# Antibody Fv edits against a Lysinibacillus sigma-70 region 4 domain protein

The binder covers a largely helical surface, rich in lysine and arginine, on an RNA polymerase sigma-70 region 4 domain-containing protein from Lysinibacillus. All structures and binding changes described here come from computation, and none has been measured at the bench.

Target sequence: MKNKRELDKRVERYLKLYPYINKEKIGTLTKDQLIAICINEILNIMPEKEVNFIKYRYFKEWTIEKIAREMSYSTQMIYVIRKKALNKIYYGISHLIK

Starting antibody Fv: VH: EVQLQQSGPELVQPGASVKISCKTSGYTFTDYQIHWVKQSHGKSLEWIGGIDTEEGEASYKQSFKDKATLTVDKSSSTAYMELNSLTSEDSAVYYCATDDFDYWGQGTLVTVSA VL: DILLTQSPAILSVSPGERVSFSCRASQSVWNNLHWFQQRINGSPRLLIEYASRLESGIPSRFSGSGSGTDFTLTINSVESEDIADYYCQQTENEVLTFGSGTKLEIK

Co-folded model of the target and the binder:
Amino acid sequence: MKNKRELDKRVERYLKLYPYINKEKIGTLTKDQLIAICINEILNIMPEKEVNFIKYRYFKEWTIEKIAREMSYSTQMIYVIRKKALNKIYYGISHLIK
Amino acid sequence: EVQLQQSGPELVQPGASVKISCKTSGYTFTDYQIHWVKQSHGKSLEWIGGIDTEEGEASYKQSFKDKATLTVDKSSSTAYMELNSLTSEDSAVYYCATDDFDYWGQGTLVTVSA
Amino acid sequence: DILLTQSPAILSVSPGERVSFSCRASQSVWNNLHWFQQRINGSPRLLIEYASRLESGIPSRFSGSGSGTDFTLTINSVESEDIADYYCQQTENEVLTFGSGTKLEIK
Repeated sequence: MKNKRELDKRVERYLKLYPYINKEKIGTLTKDQLIAICINEILNIMPEKEVNFIKYRYFKEWTIEKIAREMSYSTQMIYVIRKKALNKIYYGISHLIK
Repeated sequence: EVQLQQSGPELVQPGASVKISCKTSGYTFTDYQIHWVKQSHGKSLEWIGGIDTEEGEASYKQSFKDKATLTVDKSSSTAYMELNSLTSEDSAVYYCATDDFDYWGQGTLVTVSA
Repeated sequence: DILLTQSPAILSVSPGERVSFSCRASQSVWNNLHWFQQRINGSPRLLIEYASRLESGIPSRFSGSGSGTDFTLTINSVESEDIADYYCQQTENEVLTFGSGTKLEIK
């Protein structure tokens, strides 16, 4: 059984790839396209703070401290938001990455 | 395999300071924060604070802000907690843990004696 | 700070019995409630994440339920190795808190 850190790395890889993947639902979709489409739908229903965290951390590649300063939260609060956001992404895509 | 190895037990006098280490292995140290937790004998667990391992900013529970100082050394993948101005109320086992609390150190017993 | 109240403080049961542990939060934590086991002289061990998600490597006799303010950890058939203290923890807000704990004893 893979440890939790390996699963976290996998989810993070897909989040980093997300901005670069064509999400059009045309023809036979690759596994990466299916995952990116699923992430897109999850992001559309997530709370704004969690979406912003994903954008800043994975799309803009900011450090946790920079995100904290820009969002006017403590770094601990950013880690709370991170945990909630990644949990939602993981459970939304787990059937595709296992 | 993820492991957190803490420094050994400390017997110290009141008023002294102690610095506990938590050496990590099995994952990328800077990816996740490290938490510190206090457990007095026969009592529940109490969160002390957490530290961002990428840039070193710490957050503390209010009651520990003047007691504990959290730091990291990225080059050795080690987190530290320093406890100052020790009193008998600080006698406890202290744990480090990963950000999701799925891995814990073995604990460090601190005993403050007169 | 969010207060977590665990009850009862001590549960004493026979091997093979079903046992349930209660954790109540002073305000809603949604599903951000987690359960830990701590055996004598051991470190805490994560059992259940997000109220009901069984951690990898944890026996299937353990389960969790609840949301909001009322949460339950259940062992459907207690084994001697389950003798331990059990704690709930919330991660809803930036100040993380643990419950007071419930000690499980085997008769």

Numbering is sequential along each chain and follows no antibody scheme. Binder residues are marked heavy-chain or light-chain, and all others belong to the target. The covered surface includes the target's N-terminal helix (Lys4 to Lys9), a patch from Arg57 to Glu65, and a mostly helical stretch from Ser74 to Asn87. Each mutant is built on the template, the best design up to that point, and compared with it.

1. According to the prediction, heavy-chain T98W makes the binder worse at holding the target. The threonine, in CDR-H3, hydrogen-bonds to the target's Arg5, whereas tryptophan only rests against it. CDR-H2 also loses contacts with Thr63, Glu65 and Thr75, suggesting that the bulky ring shifts the binder's position.

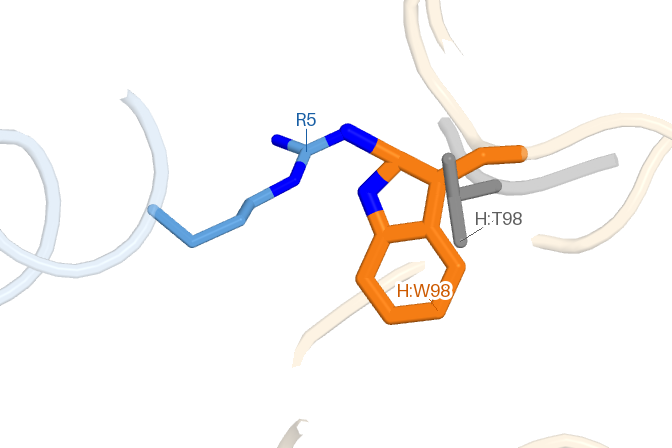
Heavy-chain T98W beside Arg5, with the old side chain in gray, the new one in orange and the target's residues in blue. Only one of the repeated predictions is pictured each time, with dashes for its possible hydrogen bonds; a bond that most other predictions lack is treated as absent in the text.

2. The predicted effect of light-chain N32G+Y50V on binding is negative. In CDR-L1, asparagine lies against the target's Lys84, while glycine keeps no stable contact. In CDR-L2, tyrosine hydrogen-bonds to Lys83 and leans on both Lys83 and Asn87, while valine only grazes Asn87. The smaller residues probably leave this helix less well covered, though their separate effects are unknown.

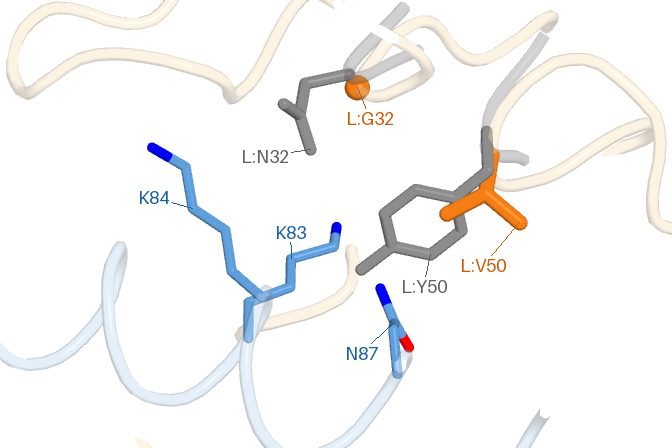
Light-chain N32G+Y50V near the target's Lys83, Lys84 and Asn87.

3. Modelled affinity after heavy-chain E55G + light-chain L96F stands above that of the template. The CDR-H2 glutamate hydrogen-bonds to the target's Thr63 but sits close to the like-charged Glu65. Glycine gives up the bond and removes that repulsion, and heavy-chain Asp52 also ends up clear of Glu65. In CDR-L3, leucine only brushes Gln76, whereas phenylalanine settles against the nonpolar Val80. Charge relief, better packing or both could explain the gain. Both edits enter the template.

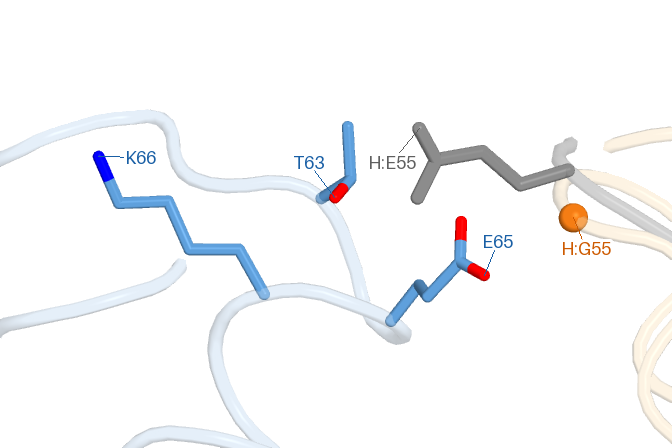
Heavy-chain E55G near the target's Thr63, Glu65 and Lys66.

4. The heavy-chain E54Q mutant's predicted affinity sinks far below the template's. This CDR-H2 glutamate forms a salt bridge with the target's Arg57, rests on Thr63 and hydrogen-bonds to the Ile64 backbone. Glutamine, similar in size but uncharged, holds none of these, and heavy-chain Asp52 is again close to Glu65. The negative charge appears to anchor the loop.

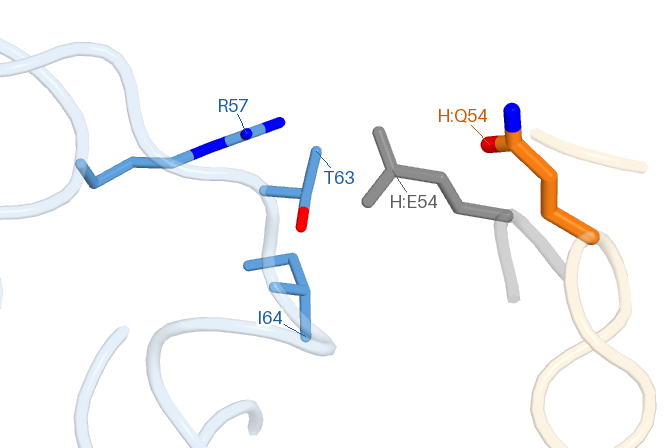
Heavy-chain E54Q with the target's Arg57, Thr63 and Ile64.

5. Heavy-chain E54G is predicted to make the binder much worse at holding the target. Glycine loses the same contacts with Arg57, Thr63 and Ile64, and the repulsion between heavy-chain Asp52 and the target's Glu65 again returns. Since keeping the side chain's shape fares as poorly as removing it, the missing carboxylate is the likely common cause.

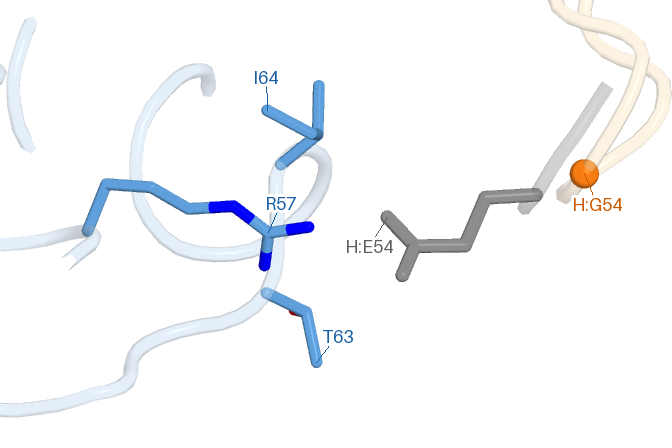
Heavy-chain E54G with the target's Arg57, Thr63 and Ile64.

6. The computed effect of light-chain Y50R on binding is positive. In the current template, the tyrosine lies against the target's Lys83 and Asn87 without hydrogen-bonding to either. Arginine keeps the contact with Asn87 and adds a hydrogen bond to it, which seems to outweigh placing a positive charge near Lys83. The edit is carried forward.

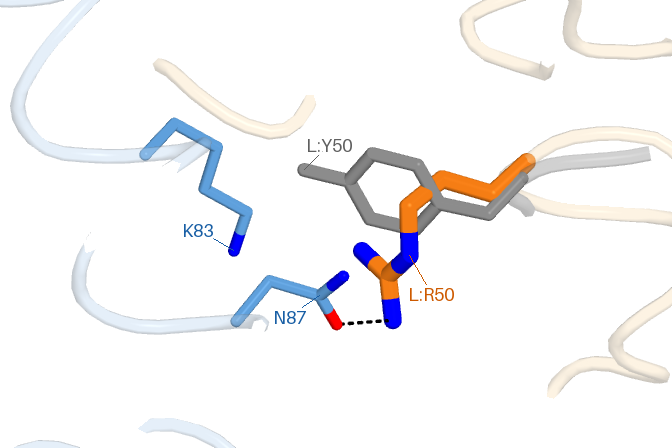
Light-chain Y50R beside the target's Lys83 and Asn87.

7. Predicted affinity after light-chain E49L stands about level with that of the template. This framework glutamate forms salt bridges with the target's Lys4 and Lys83, while leucine just skims Lys4. Heavy-chain Asp100 also pairs with both lysines in the template, which may make the lost bridges dispensable. The template keeps its glutamate.

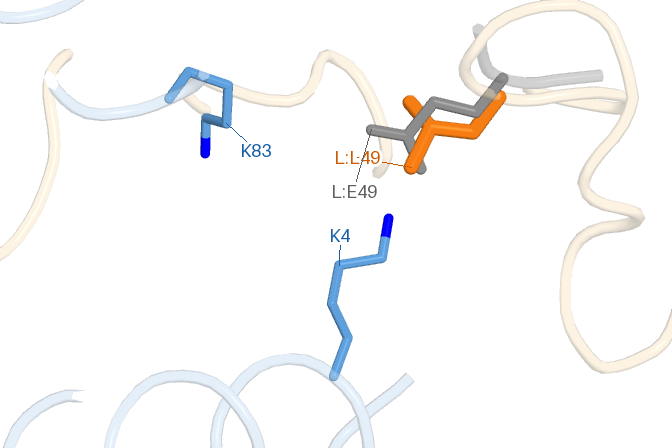
Light-chain E49L near the target's Lys4 and Lys83.

8. The light-chain E55D mutant's affinity probably stays level with the template's in the model. Both the glutamate and the shorter aspartate in CDR-L2 make only slight contact with the target's Lys4. With the charge preserved and little contact at stake, an unchanged result is plausible, and the edit is not adopted.

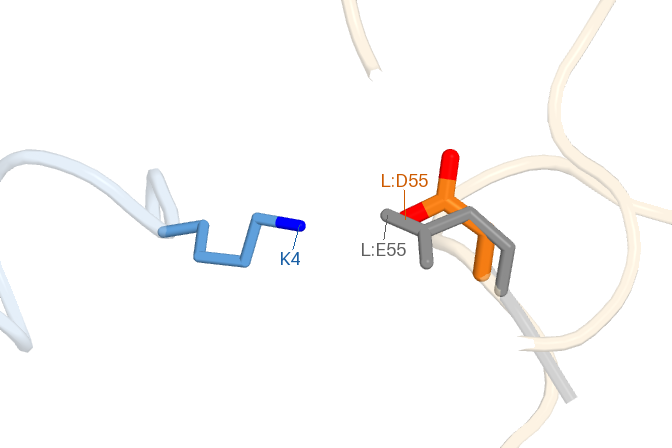
Light-chain E55D near the target's Lys4.

9. According to the prediction, heavy-chain D100Y+D102F leaves the binder far worse at holding the target. In CDR-H3, heavy-chain Asp100 forms salt bridges with the target's Lys4, Arg5 and Lys83, despite lying near Asp8, and heavy-chain Asp102 pairs with Arg5. The mutant cannot be placed reliably on the target, so its contacts are unknown. Two neutral rings presumably suit this basic cluster poorly, but neither edit is tested alone.

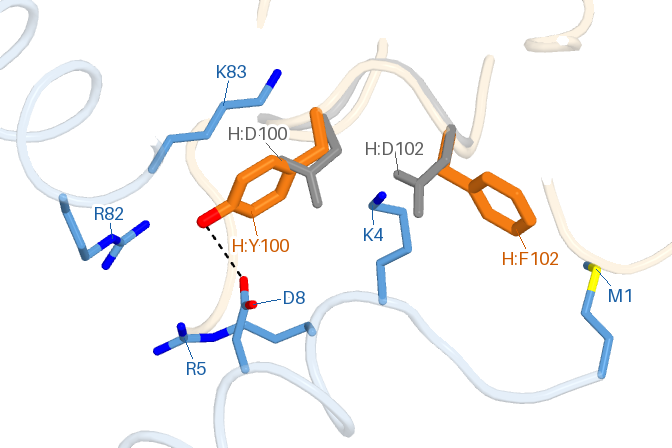
Heavy-chain D100Y+D102F with the target's Lys4, Arg5, Asp8, Arg82 and Lys83.

10. The predicted effect of heavy-chain E54G+E57R on binding is strongly negative. Glycine again forfeits the target's Arg57, Thr63 and Ile64. Heavy-chain Glu57 hydrogen-bonds to both the backbone and side chain of Thr75, whereas arginine makes only glancing contact with Thr75 and Glu65. Heavy-chain E54G alone causes a large drop in mutant 5, so the arginine's own effect cannot be judged.

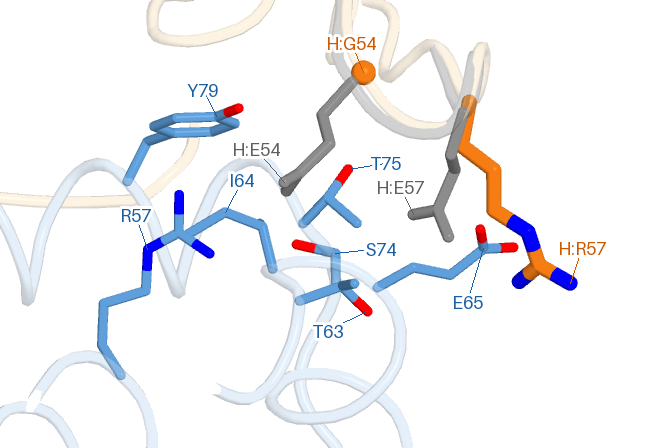
Heavy-chain E54G+E57R among the target's Arg57, Thr63, Ile64, Glu65 and Thr75.

11. Computed affinity after heavy-chain D99E stands above that of the template. The CDR-H3 aspartate forms salt bridges with the target's Arg5 and Arg82, and glutamate keeps only the one to Arg82. Heavy-chain Asp100 also lets go of Arg5, while heavy-chain Tyr103 comes to lie against it. The longer acid may fit Arg82 more comfortably, but the contacts do not clearly explain the gain. This mutant becomes the template.

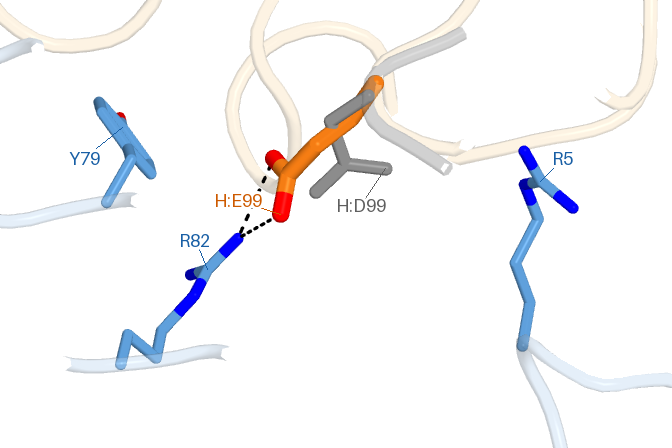
Heavy-chain D99E near the target's Arg5, Tyr79 and Arg82.

12. The heavy-chain Y27K mutant's modelled affinity falls far below the template's. The CDR-H1 tyrosine lies against the target's Arg5, while lysine finds no lasting partner. Other contacts rearrange, bringing heavy-chain Asp31 close to Glu12 and heavy-chain Glu99 close to Asp8, both pairings of like charge. The ring may help shape its loop, and a positive replacement is probably unwelcome near Arg5.

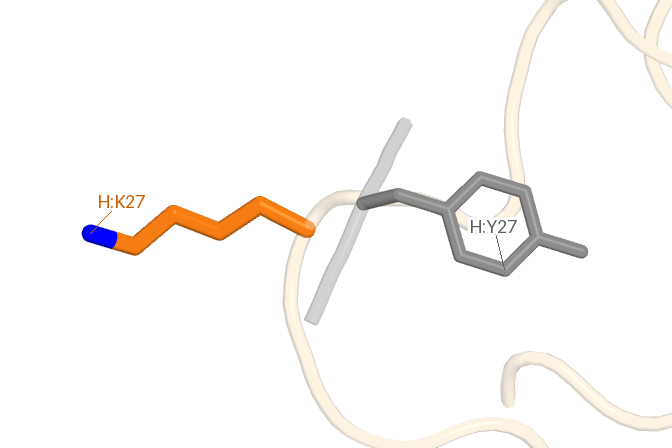
Heavy-chain Y27K, with the old binder laid onto the new pose and no target residue close enough to draw.

13. Light-chain E92Q is predicted to make the binder worse at holding the target. The CDR-L3 glutamate engages the target's Lys84 through both a backbone hydrogen bond and a salt bridge. Glutamine retains only the backbone bond, so the lost charge is the likely cause, although contacts with Arg5 and Met77 also lapse elsewhere.

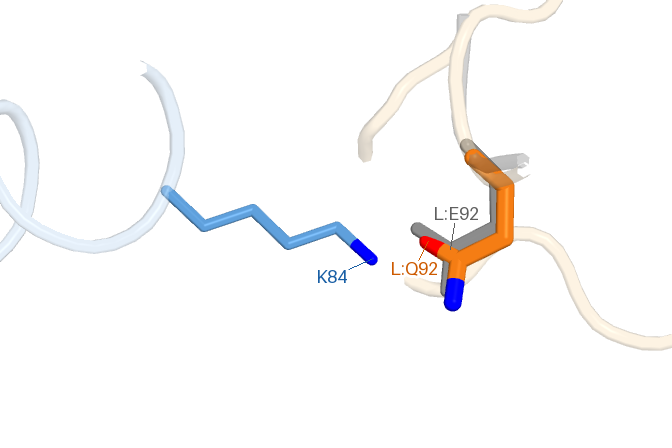
Light-chain E92Q beside the target's Lys84.

14. The computed effect of heavy-chain Y103V on binding is roughly neutral. The CDR-H3 tyrosine rests against the target's Arg5, and the smaller valine makes no consistent contact. Heavy-chain Val2 picks up a contact with Arg5, which may compensate. The template is unchanged.

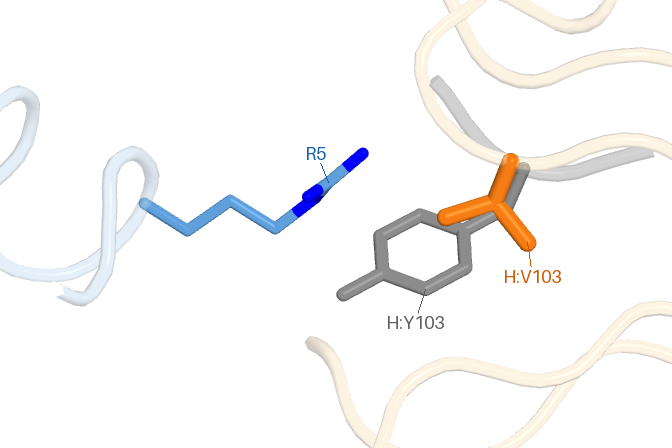
Heavy-chain Y103V near the target's Arg5.

15. Predicted affinity after light-chain E55D, now on the template carrying heavy-chain D99E, stands about level with that template's. Here the glutamate forms a salt bridge with the target's Lys4, and aspartate does the same. The flexible lysine can apparently reach an acid of either length. The edit is not kept.

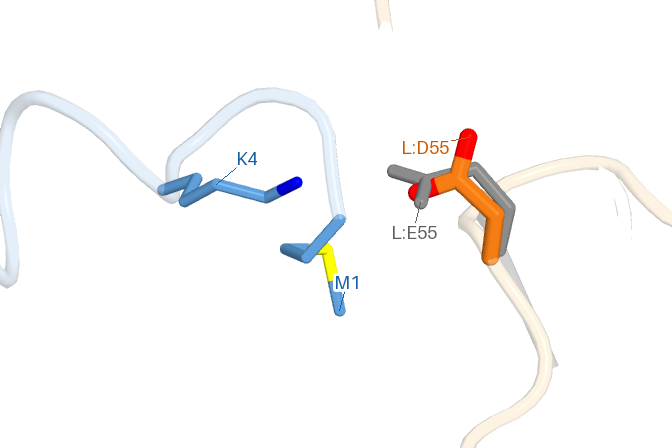
Light-chain E55D near the target's Met1 and Lys4.

The best design overall is mutant 11, which carries heavy-chain E55G+D99E and light-chain Y50R+L96F. It is predicted to bind far better than the starting Fv, and its interface is modelled with confidence.

Final sequence: VH: EVQLQQSGPELVQPGASVKISCKTSGYTFTDYQIHWVKQSHGKSLEWIGGIDTEGGEASYKQSFKDKATLTVDKSSSTAYMELNSLTSEDSAVYYCATEDFDYWGQGTLVTVSA VL: DILLTQSPAILSVSPGERVSFSCRASQSVWNNLHWFQQRINGSPRLLIERASRLESGIPSRFSGSGSGTDFTLTINSVESEDIADYYCQQTENEVFTFGSGTKLEIK

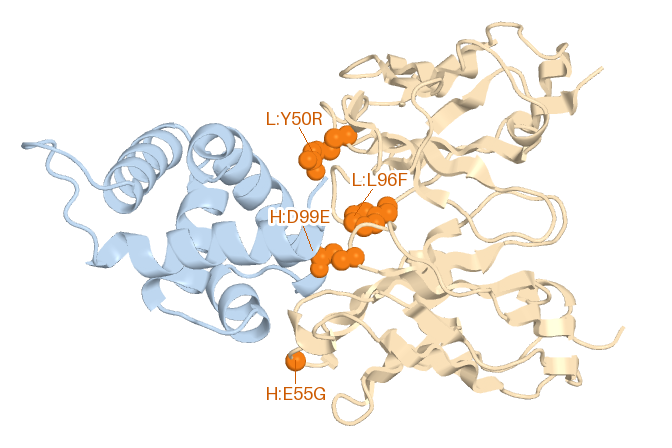
The whole final complex, with the target in pale blue, the binder in pale orange and the side chains that differ from the start as orange spheres.

Against this target, the predictions favor acids placed opposite particular basic residues. The clearest case is heavy-chain Glu54 facing Arg57, followed by light-chain Glu92 facing Lys84. In CDR-H3, they favor glutamate over aspartate at heavy-chain position 99, opposite Arg82, and keeping the pair of heavy-chain Asp100 and Asp102 against Lys4, Arg5 and Lys83. Away from these charge pairs, they favor heavy-chain Tyr27 beside Arg5, the small polar heavy-chain Thr98 over tryptophan, and a long hydrogen-bond donor, light-chain Arg50, at Asn87. Heavy-chain Gly55 near Glu65 and light-chain Phe96 against Val80 are supported only as a pair.

There is more freedom at light-chain position 49 and heavy-chain position 103, and either acid serves at light-chain position 55. The changes to avoid, going by the predictions, are neutralizing the anchoring acids, putting bulky rings in place of the small polar CDR-H3 residues, swapping heavy-chain Tyr27 for lysine, and shrinking light-chain positions 32 and 50 together. Crowding acids around the target's own Glu65 and Asp8 may also cost binding.